Redesigning a two-helix face against a multicopper oxidase domain

The target is a multicopper oxidase domain-containing protein from Sphingomonadales, and the binder is a 66-residue minibinder.

Target sequence: MRLSLFLLTPLLLAAAPPDWGTAHELEVRLSSFAFTPERIELKSGDAYRLHLVNTAGGGHNFDAPEFFAKAQVAATDRPRIAKGTIELKGGETADIRFVAPAPGTYKLHCSHLLHASFGMTGEIVVH
Starting binder sequence: GEEEFREDIDMVRDFHEAMRRRGVSPEAHRRAKKIMRAALKEQRRKQRARGATEEQDAAIFAELDQ

The site on the target is mostly loop. Ser32 and Phe33 lie in one loop, Ala56 to Gly59 in a glycine-rich second, and Leu113 to His115 with Phe118 and Gly119 in a third; Ser31, Ala34 and His60 sit in neighbouring strands. Two binder helices cover it. On helix 1, Asp10 meets target Gly57, Met11 and Phe15 meet Phe33, and Asp14 hydrogen-bonds to the backbone of Gly58. Arg21 and Arg22 hydrogen-bond to the target backbone at Ser32 and at Phe33 and Phe118. On helix 2, Ala32, Ile35 and Met36 lie against Phe118, and Ala39 against Leu113 and Leu114. All structures and outcomes here come from computation, not measurement, and real binding may differ.

Each step tests replacements on the working design, the best version so far.

1. The first step is F15I/R21K, both on helix 1. Phe15 lies against target Phe33 and Phe118, while Arg21 hydrogen-bonds to the backbone of Ser32. The pair brings a large predicted loss, and the working design stays as it is. The model no longer places the binder with confidence, so no new contacts can be read. A likely reason is that isoleucine lacks the flat aromatic ring that suits two target phenylalanines, though the lysine may share the blame.

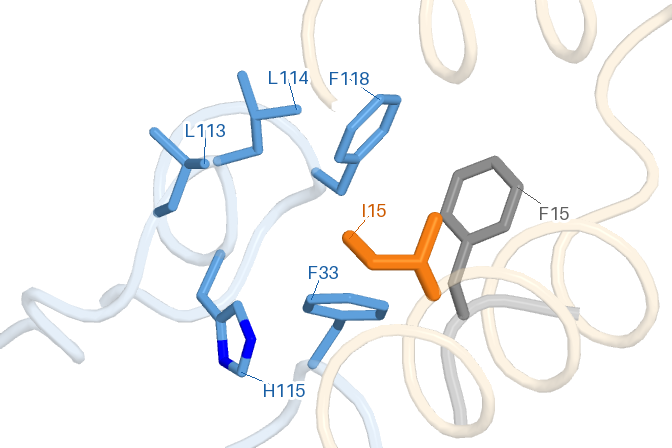
Close-up of F15I near target Phe33, Leu113, Leu114, His115 and Phe118, with the old side chain in gray, the new one in orange and the target's residues in blue. The close-ups each come from a single predicted structure, whose polar contacts are dashed; only those that persist from model to model count as bonds in the text.

2. Next comes D14L/I35V. Asp14, on helix 1, touches target Ser32 and Phe33 and hydrogen-bonds to the backbone of Gly58; Ile35, on helix 2, rests on Phe118. The combination is expected to hurt badly and is not kept. Again the predicted placement is too uncertain to show what the new residues do. Leucine cannot form a side-chain hydrogen bond, which probably matters beside Gly58, but the smaller valine was changed at the same time.

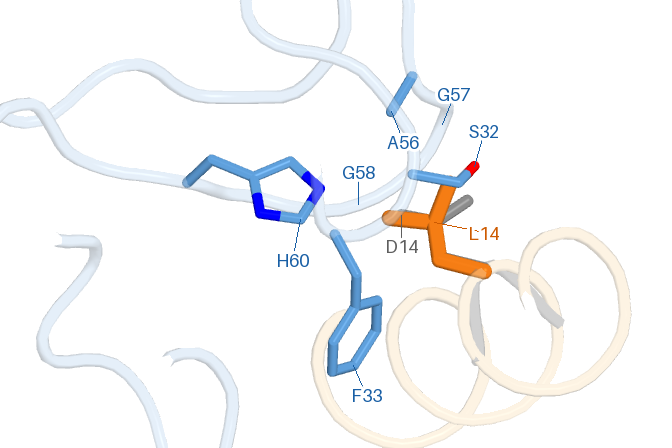
Close-up of D14L, laid onto the earlier design's pose, near target Ser32, Phe33, Ala56, Gly57, Gly58 and His60.

3. D10E/D14E lengthens two acids on helix 1 without changing their charge. Asp10 touches target Gly57, and Asp14 has the Ser32, Phe33 and Gly58 contacts just described. This is a predicted gain, and both replacements are carried forward. Glu10 keeps its place against Gly57. Glu14 keeps all of its predecessor's contacts and adds a hydrogen bond to His60, while binder Glu17 and Ala18 let go of Ser32. The longer side chain at 14 plausibly reaches His60 where aspartate falls short, although the pair does not show how much each change contributes.

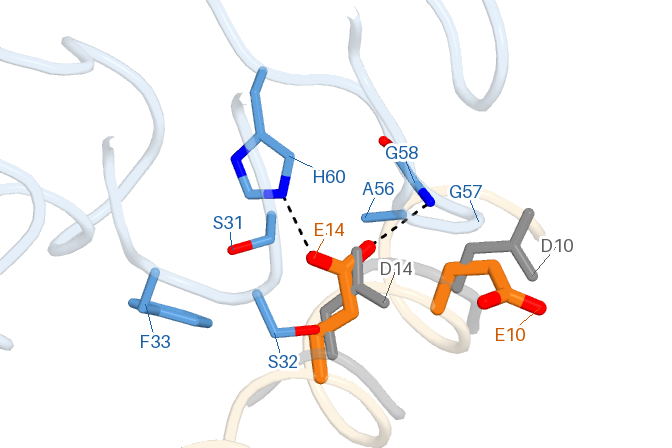
Close-up of D14E and D10E near target Ser31, Ser32, Phe33, Ala56, Gly57, Gly58 and His60.

4. E4D/Q43R pairs a residue near the start of helix 1 with one on helix 2. Glu4 has no lasting contact with the target; Gln43 rests on Leu113. The step is expected to help, and the working design now carries both Asp4 and Arg43. Yet the listed contacts hardly move: Asp4 still touches nothing, and Arg43 lies on Leu113 as glutamine did. They do not explain the gain.

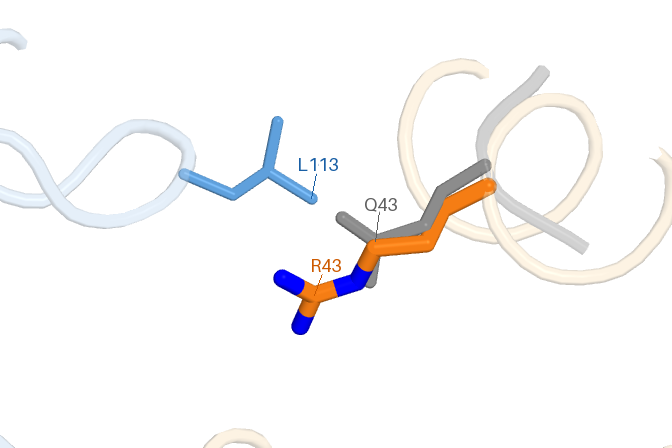
Close-up of Q43R near target Leu113.

5. E7Y/R21G alters two polar side chains on helix 1. Glu7 hydrogen-bonds to the backbone of target Gly59, and Arg21 to that of Ser32. A large predicted loss follows, and the working design is unchanged. The binder has no reliable placement, so the new contacts are unknown. Glycine has no side chain with which to replace arginine's hydrogen bond, a likely part of the problem; the effect of tyrosine at 7 cannot be separated from it.

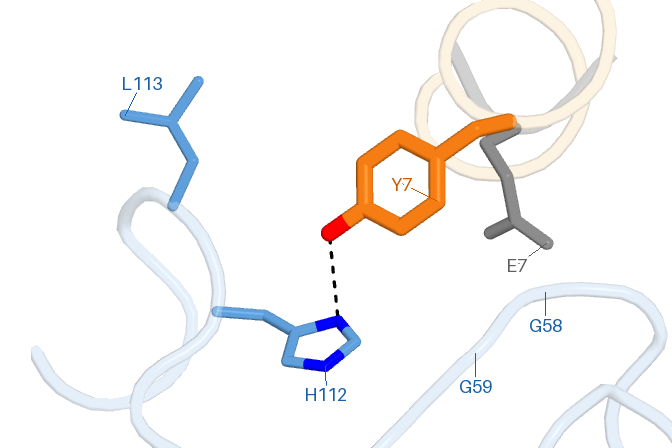
Close-up of E7Y near target Gly58, Gly59, His112 and Leu113.

6. E14D/R22F shortens the acid at 14 and exchanges a charged residue for an aromatic one at 22. Glu14 touches target Ser32 and Phe33 and hydrogen-bonds to His60 and the Gly58 backbone; Arg22 hydrogen-bonds to the backbone of Phe118. Together they are expected to hurt severely, and neither is kept. The model gives no dependable view of the altered interface. Phenylalanine's side chain cannot supply the hydrogen bond that arginine made, which may explain some of the damage.

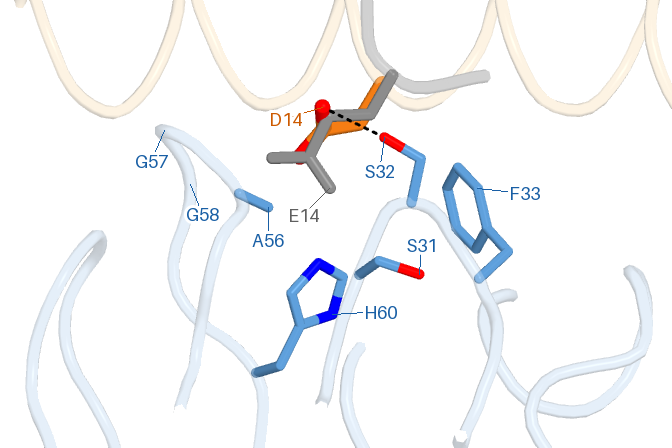
Close-up of E14D near target Ser31, Ser32, Phe33, Ala56, Gly57, Gly58 and His60.

7. F15L/R22I works on neighbouring parts of helix 1: Phe15 against target Phe33 and Phe118, Arg22 on the Phe118 backbone. The outcome is another large predicted loss, so the earlier residues stay. This time the contacts can be followed. Leu15 still reaches both phenylalanines, but Ile22 has no lasting contact. Glu14 gains a hydrogen bond to Ser32 but leaves Phe33, as does Met11, and Met36 leaves Leu114. The missing arginine hydrogen bond is a reasonable suspect, though the pair leaves leucine's share open.

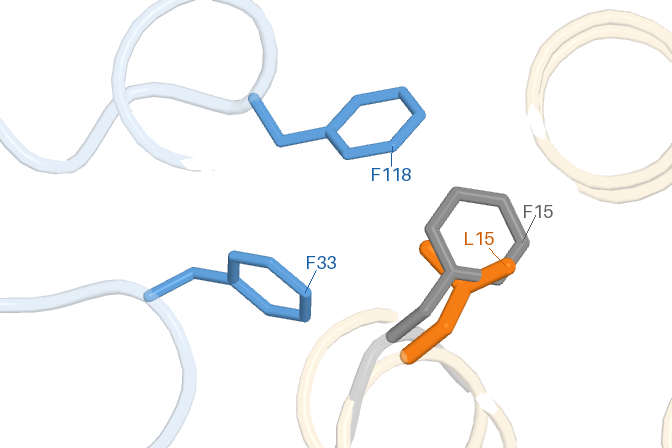
Close-up of F15L near target Phe33 and Phe118.

8. A18W/A39H puts larger side chains in place of two alanines. Ala18, on helix 1, touches target Phe33; Ala39, on helix 2, touches Leu113 and Leu114. The model expects severe harm, and both alanines remain. No trustworthy arrangement emerges for the new residues. The added bulk may crowd places where a small side chain already meets the target, but which site suffers more is unresolved.

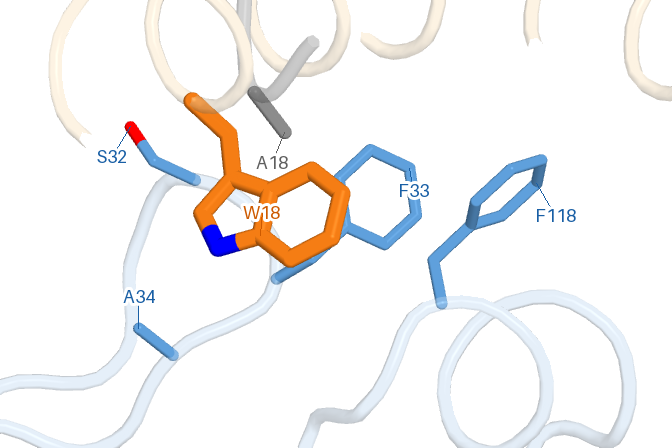
Close-up of A18W near target Ser32, Phe33, Ala34 and Phe118.

9. R6G/E17A removes two charged side chains from helix 1. Arg6 has no lasting target contact, whereas Glu17 touches Ser32 and hydrogen-bonds to it. The predicted loss is large, and the working design does not change. Gly6 still touches nothing, Ala17 loses Ser32 altogether, and Met11 comes away from Phe33. Alanine cannot make the side-chain hydrogen bond, which fits the loss at Ser32, although glycine within a helix could also do harm.

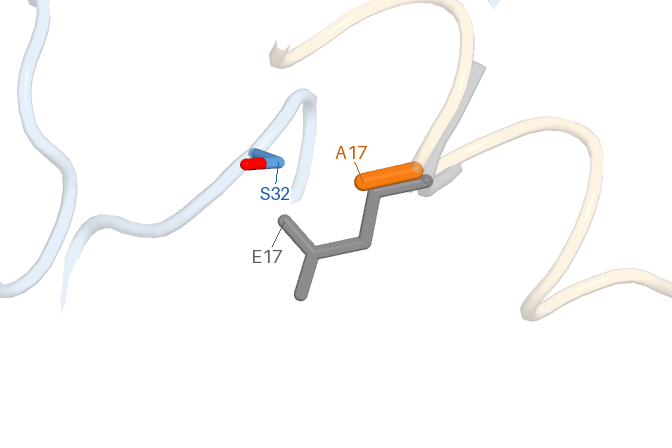
Close-up of E17A near target Ser32.

10. E14D/E27R brings the shorter acid back at 14 with a different partner. Glu14 has its contacts with target Ser32, Phe33, Gly58 and His60; Glu27, on helix 2, has none that last. This is a predicted loss, smaller than the previous one but plain, and the working design keeps both glutamates. Asp14 holds Phe33 and the Gly58 backbone but gives up Ser32 and His60. Ala18 picks up Ser32 as Glu17 loses its hydrogen bond there, and Arg27 touches nothing. The shorter reach of aspartate is a likely contributor.

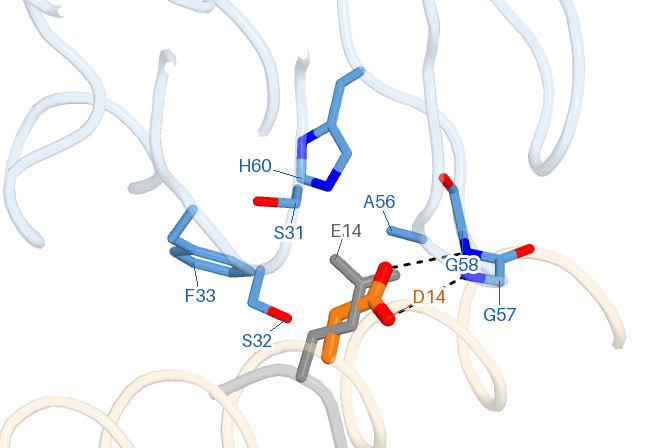
Close-up of E14D near target Ser31, Ser32, Phe33, Ala56, Gly57, Gly58 and His60.

11. E10H/M11F changes adjacent residues on helix 1. Glu10 lies against target Gly57, and Met11 against Phe33 and Leu113. The result is a predicted gain, and His10 and Phe11 both enter the working design. His10 now touches Gly58 as well as Gly57, and Phe11 extends its contacts to Leu114 and His115. On helix 2, Ile35 gives up Phe118 and Met36 gives up Leu114. Phenylalanine's broad aromatic face probably suits this greasy patch, but histidine may deserve part of the credit.

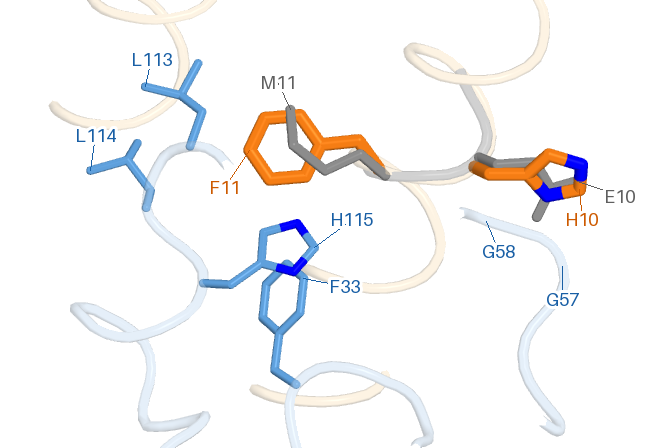
Close-up of M11F and E10H near target Phe33, Gly57, Gly58, Leu113, Leu114 and His115.

12. E7S/E14N replaces two acids with neutral polar residues. Glu7 hydrogen-bonds to the Gly59 backbone; Glu14 touches target Ser32 and hydrogen-bonds to His60 and the Gly58 backbone. The pair is expected to hurt greatly, and both glutamates stay. The predicted placement is lost, leaving no new contacts to compare. Both replacements are shorter and uncharged, so they probably serve this polar edge less well, but the step cannot say which matters more.

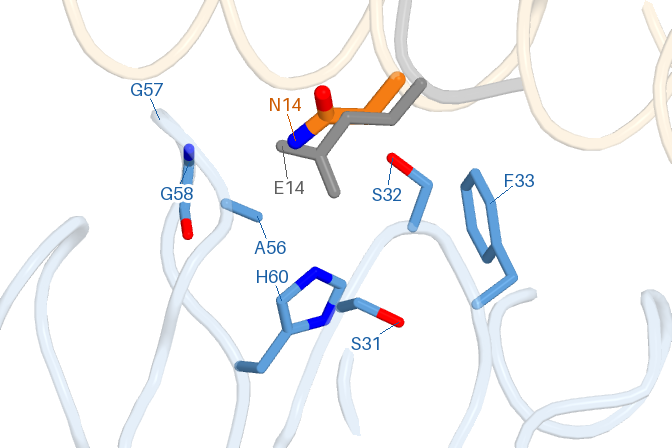
Close-up of E14N near target Ser31, Ser32, Phe33, Ala56, Gly57, Gly58 and His60.

13. F11V/A39L shrinks one greasy side chain and enlarges another. Phe11 spans target Phe33, Leu113, Leu114 and His115, while Ala39 touches the two leucines from helix 2. A large predicted loss results, and neither replacement is kept. The model cannot settle on a placement. Valine is too small to cover all that phenylalanine covers, a likely weakness, though the larger leucine at 39 could be just as much to blame.

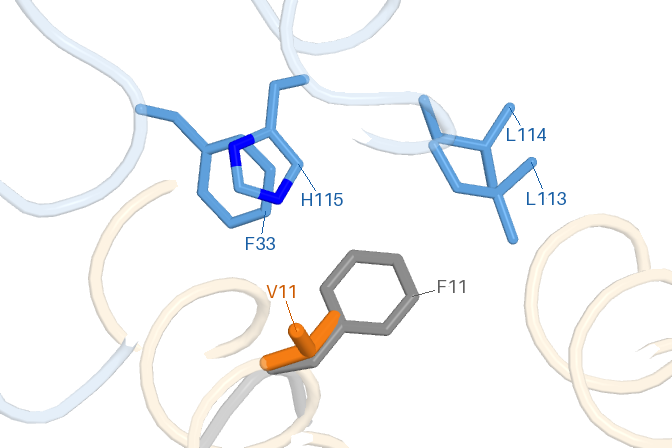
Close-up of F11V near target Phe33, Leu113, Leu114 and His115.

14. R20E/R50G changes two arginines, one on each helix, neither with a lasting target contact. The predicted outcome is essentially level, and the working design keeps its arginines. Glu20 and Gly50 also touch nothing on the target. Distance from the interface probably explains why even a reversed charge at 20 matters so little.

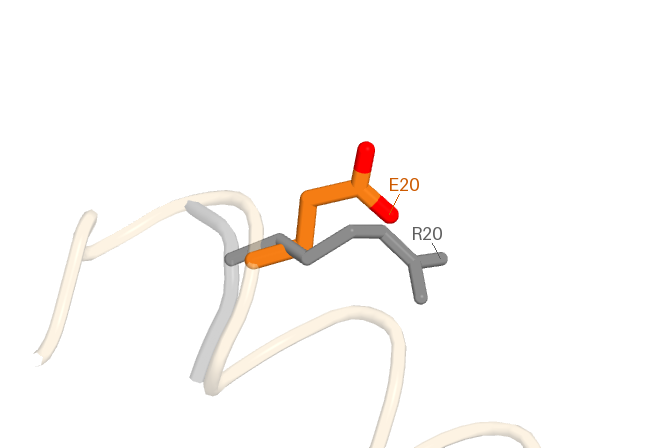
Close-up of R20E, with no target residue close enough to be drawn.

15. E14D/R43K pairs the shorter acid with a change of one positive residue for another. Glu14 touches target Ser32 and hydrogen-bonds to His60 and the Gly58 backbone; Arg43 lies on Leu113. Much is lost by prediction, and the working design stands. Asp14 keeps Ser32, now with a hydrogen bond, and the Gly58 backbone, but not His60. Lys43 has only a marginal touch on Leu113, and Ala18 gains Ser32. Aspartate's shorter reach again fits the loss of His60, while lysine's part stays uncertain.

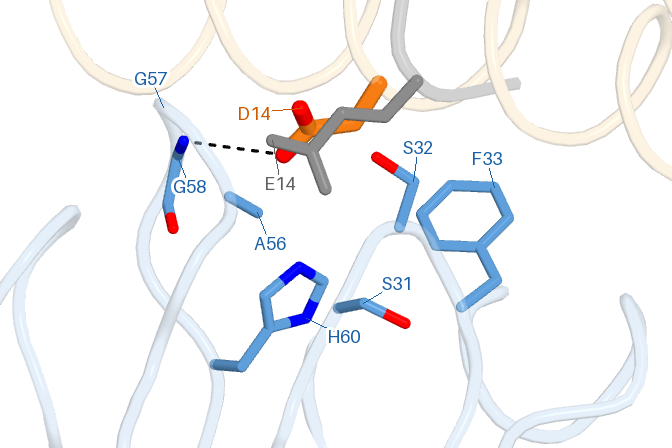
Close-up of E14D near target Ser31, Ser32, Phe33, Ala56, Gly57, Gly58 and His60.

16. F11L/R22A trims two side chains on helix 1: Phe11, with its contacts to target Phe33, Leu113, Leu114 and His115, and Arg22, hydrogen-bonded to the Phe118 backbone. The model foresees a large loss, and both originals remain. Leu11 keeps Phe33 and Leu113 only, and Ala22 has no lasting contact. Met36 gains Leu114, while Glu17 no longer rests on Ser32. Smaller side chains leave more of the target uncovered, but the two effects cannot be told apart.

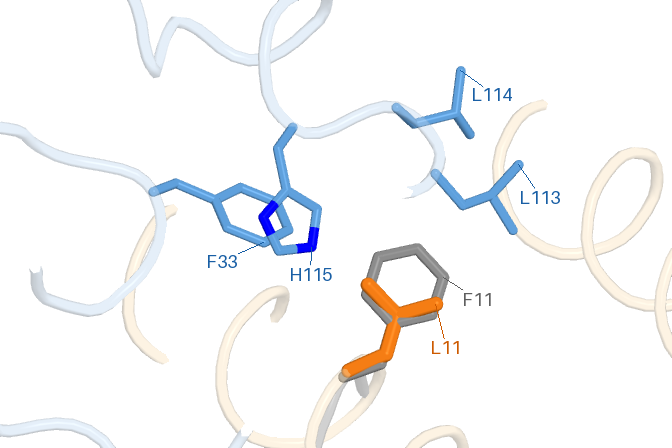
Close-up of F11L near target Phe33, Leu113, Leu114 and His115.

17. R21E/R22M removes both neighbouring arginines, which hydrogen-bond to the target backbone at Ser32 and Phe118 respectively. The pair is expected to do heavy damage, and the arginines are retained. Neither Glu21 nor Met22 keeps a lasting contact. Phe11 gains Phe118 and Glu14 a hydrogen bond to Ser32, but Glu17 no longer rests on Ser32 and Ala32 leaves Phe118. Losing two hydrogen bonds at once is the simplest explanation.

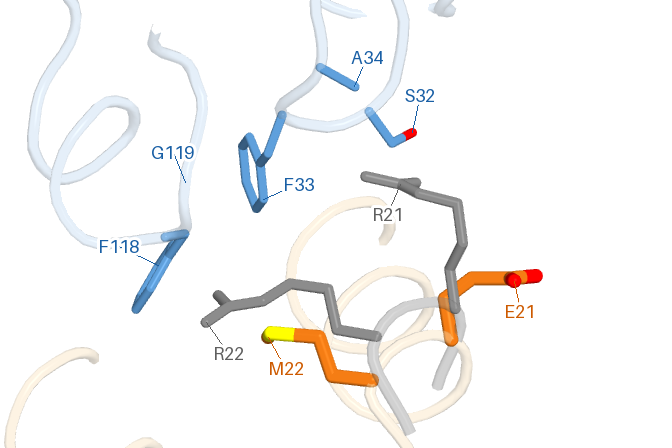
Close-up of R22M and R21E near target Ser32, Phe33, Ala34, Phe118 and Gly119.

18. E17Q/A32I makes an acid neutral on helix 1 and enlarges an alanine on helix 2. Glu17 touches and hydrogen-bonds to target Ser32; Ala32 lies against Phe118. By prediction the loss is large, and neither replacement is adopted. Gln17 has only a slight touch on Ser32, while Ile32 still meets Phe118. Phe11 gains Phe118 and Glu14 a hydrogen bond to Ser32, but Arg21 loses its bond to the Ser32 backbone. The loss of charge at 17 may weaken the hold on Ser32; the role of the bulkier isoleucine is unclear.

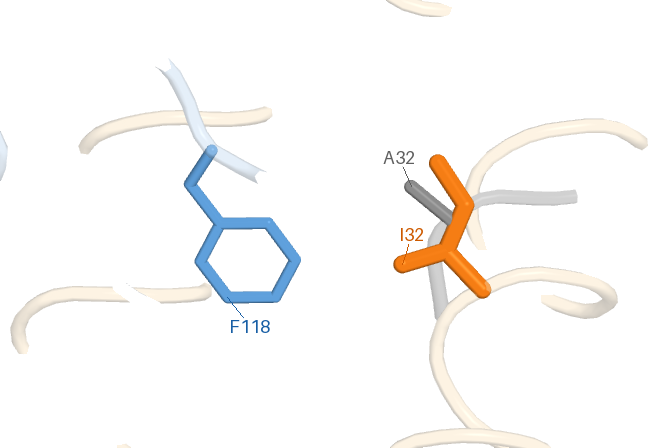
Close-up of A32I near target Phe118.

The best design overall is therefore the version from step 11, which combines E4D, D10H, M11F, D14E and Q43R relative to the start. Its predicted improvement over the starting design is large.

Final binder sequence: GEEDFREDIHFVREFHEAMRRRGVSPEAHRRAKKIMRAALKERRRKQRARGATEEQDAAIFAELDQ

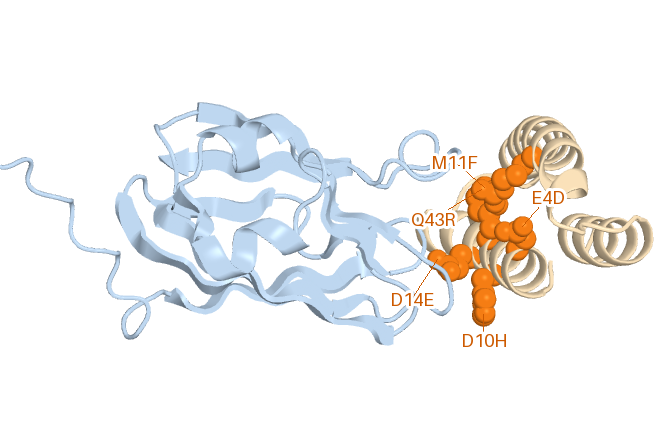
The whole final complex, with the target in pale blue, the binder in pale orange and the side chains that differ from the start as orange spheres.

Taken together, the predictions favor a binder whose first helix combines aromatic cover with well-placed charge. Position 11 favors phenylalanine, across target Phe33, Leu113, Leu114 and His115; the versions with leucine or valine there fare badly, though always with a second change. Position 15 also looks best as phenylalanine, between Phe33 and Phe118. Position 14 wants a side chain that is both acidic and long: glutamate reaches His60 as well as the Gly58 backbone, and aspartate loses ground with each of three partners. Glutamates at 7 and 17 appear to suit the Gly59 backbone and Ser32, and histidine at 10 sits well against Gly57 and Gly58. Arginines at 21 and 22 hold the backbone at Ser32 and Phe118, and no substitute tried at either position keeps up, although every test had a partner. Alanines at 18 and 39 seem best left small, with the same caution. Arginine at 43 accompanies a gain that its contacts do not explain. What to avoid, on this evidence, is trading the arginines for greasy residues, shortening or neutralizing the acid at 14, and adding bulk where alanine already fits. Positions away from the target, such as 20 and 50, look freer to vary.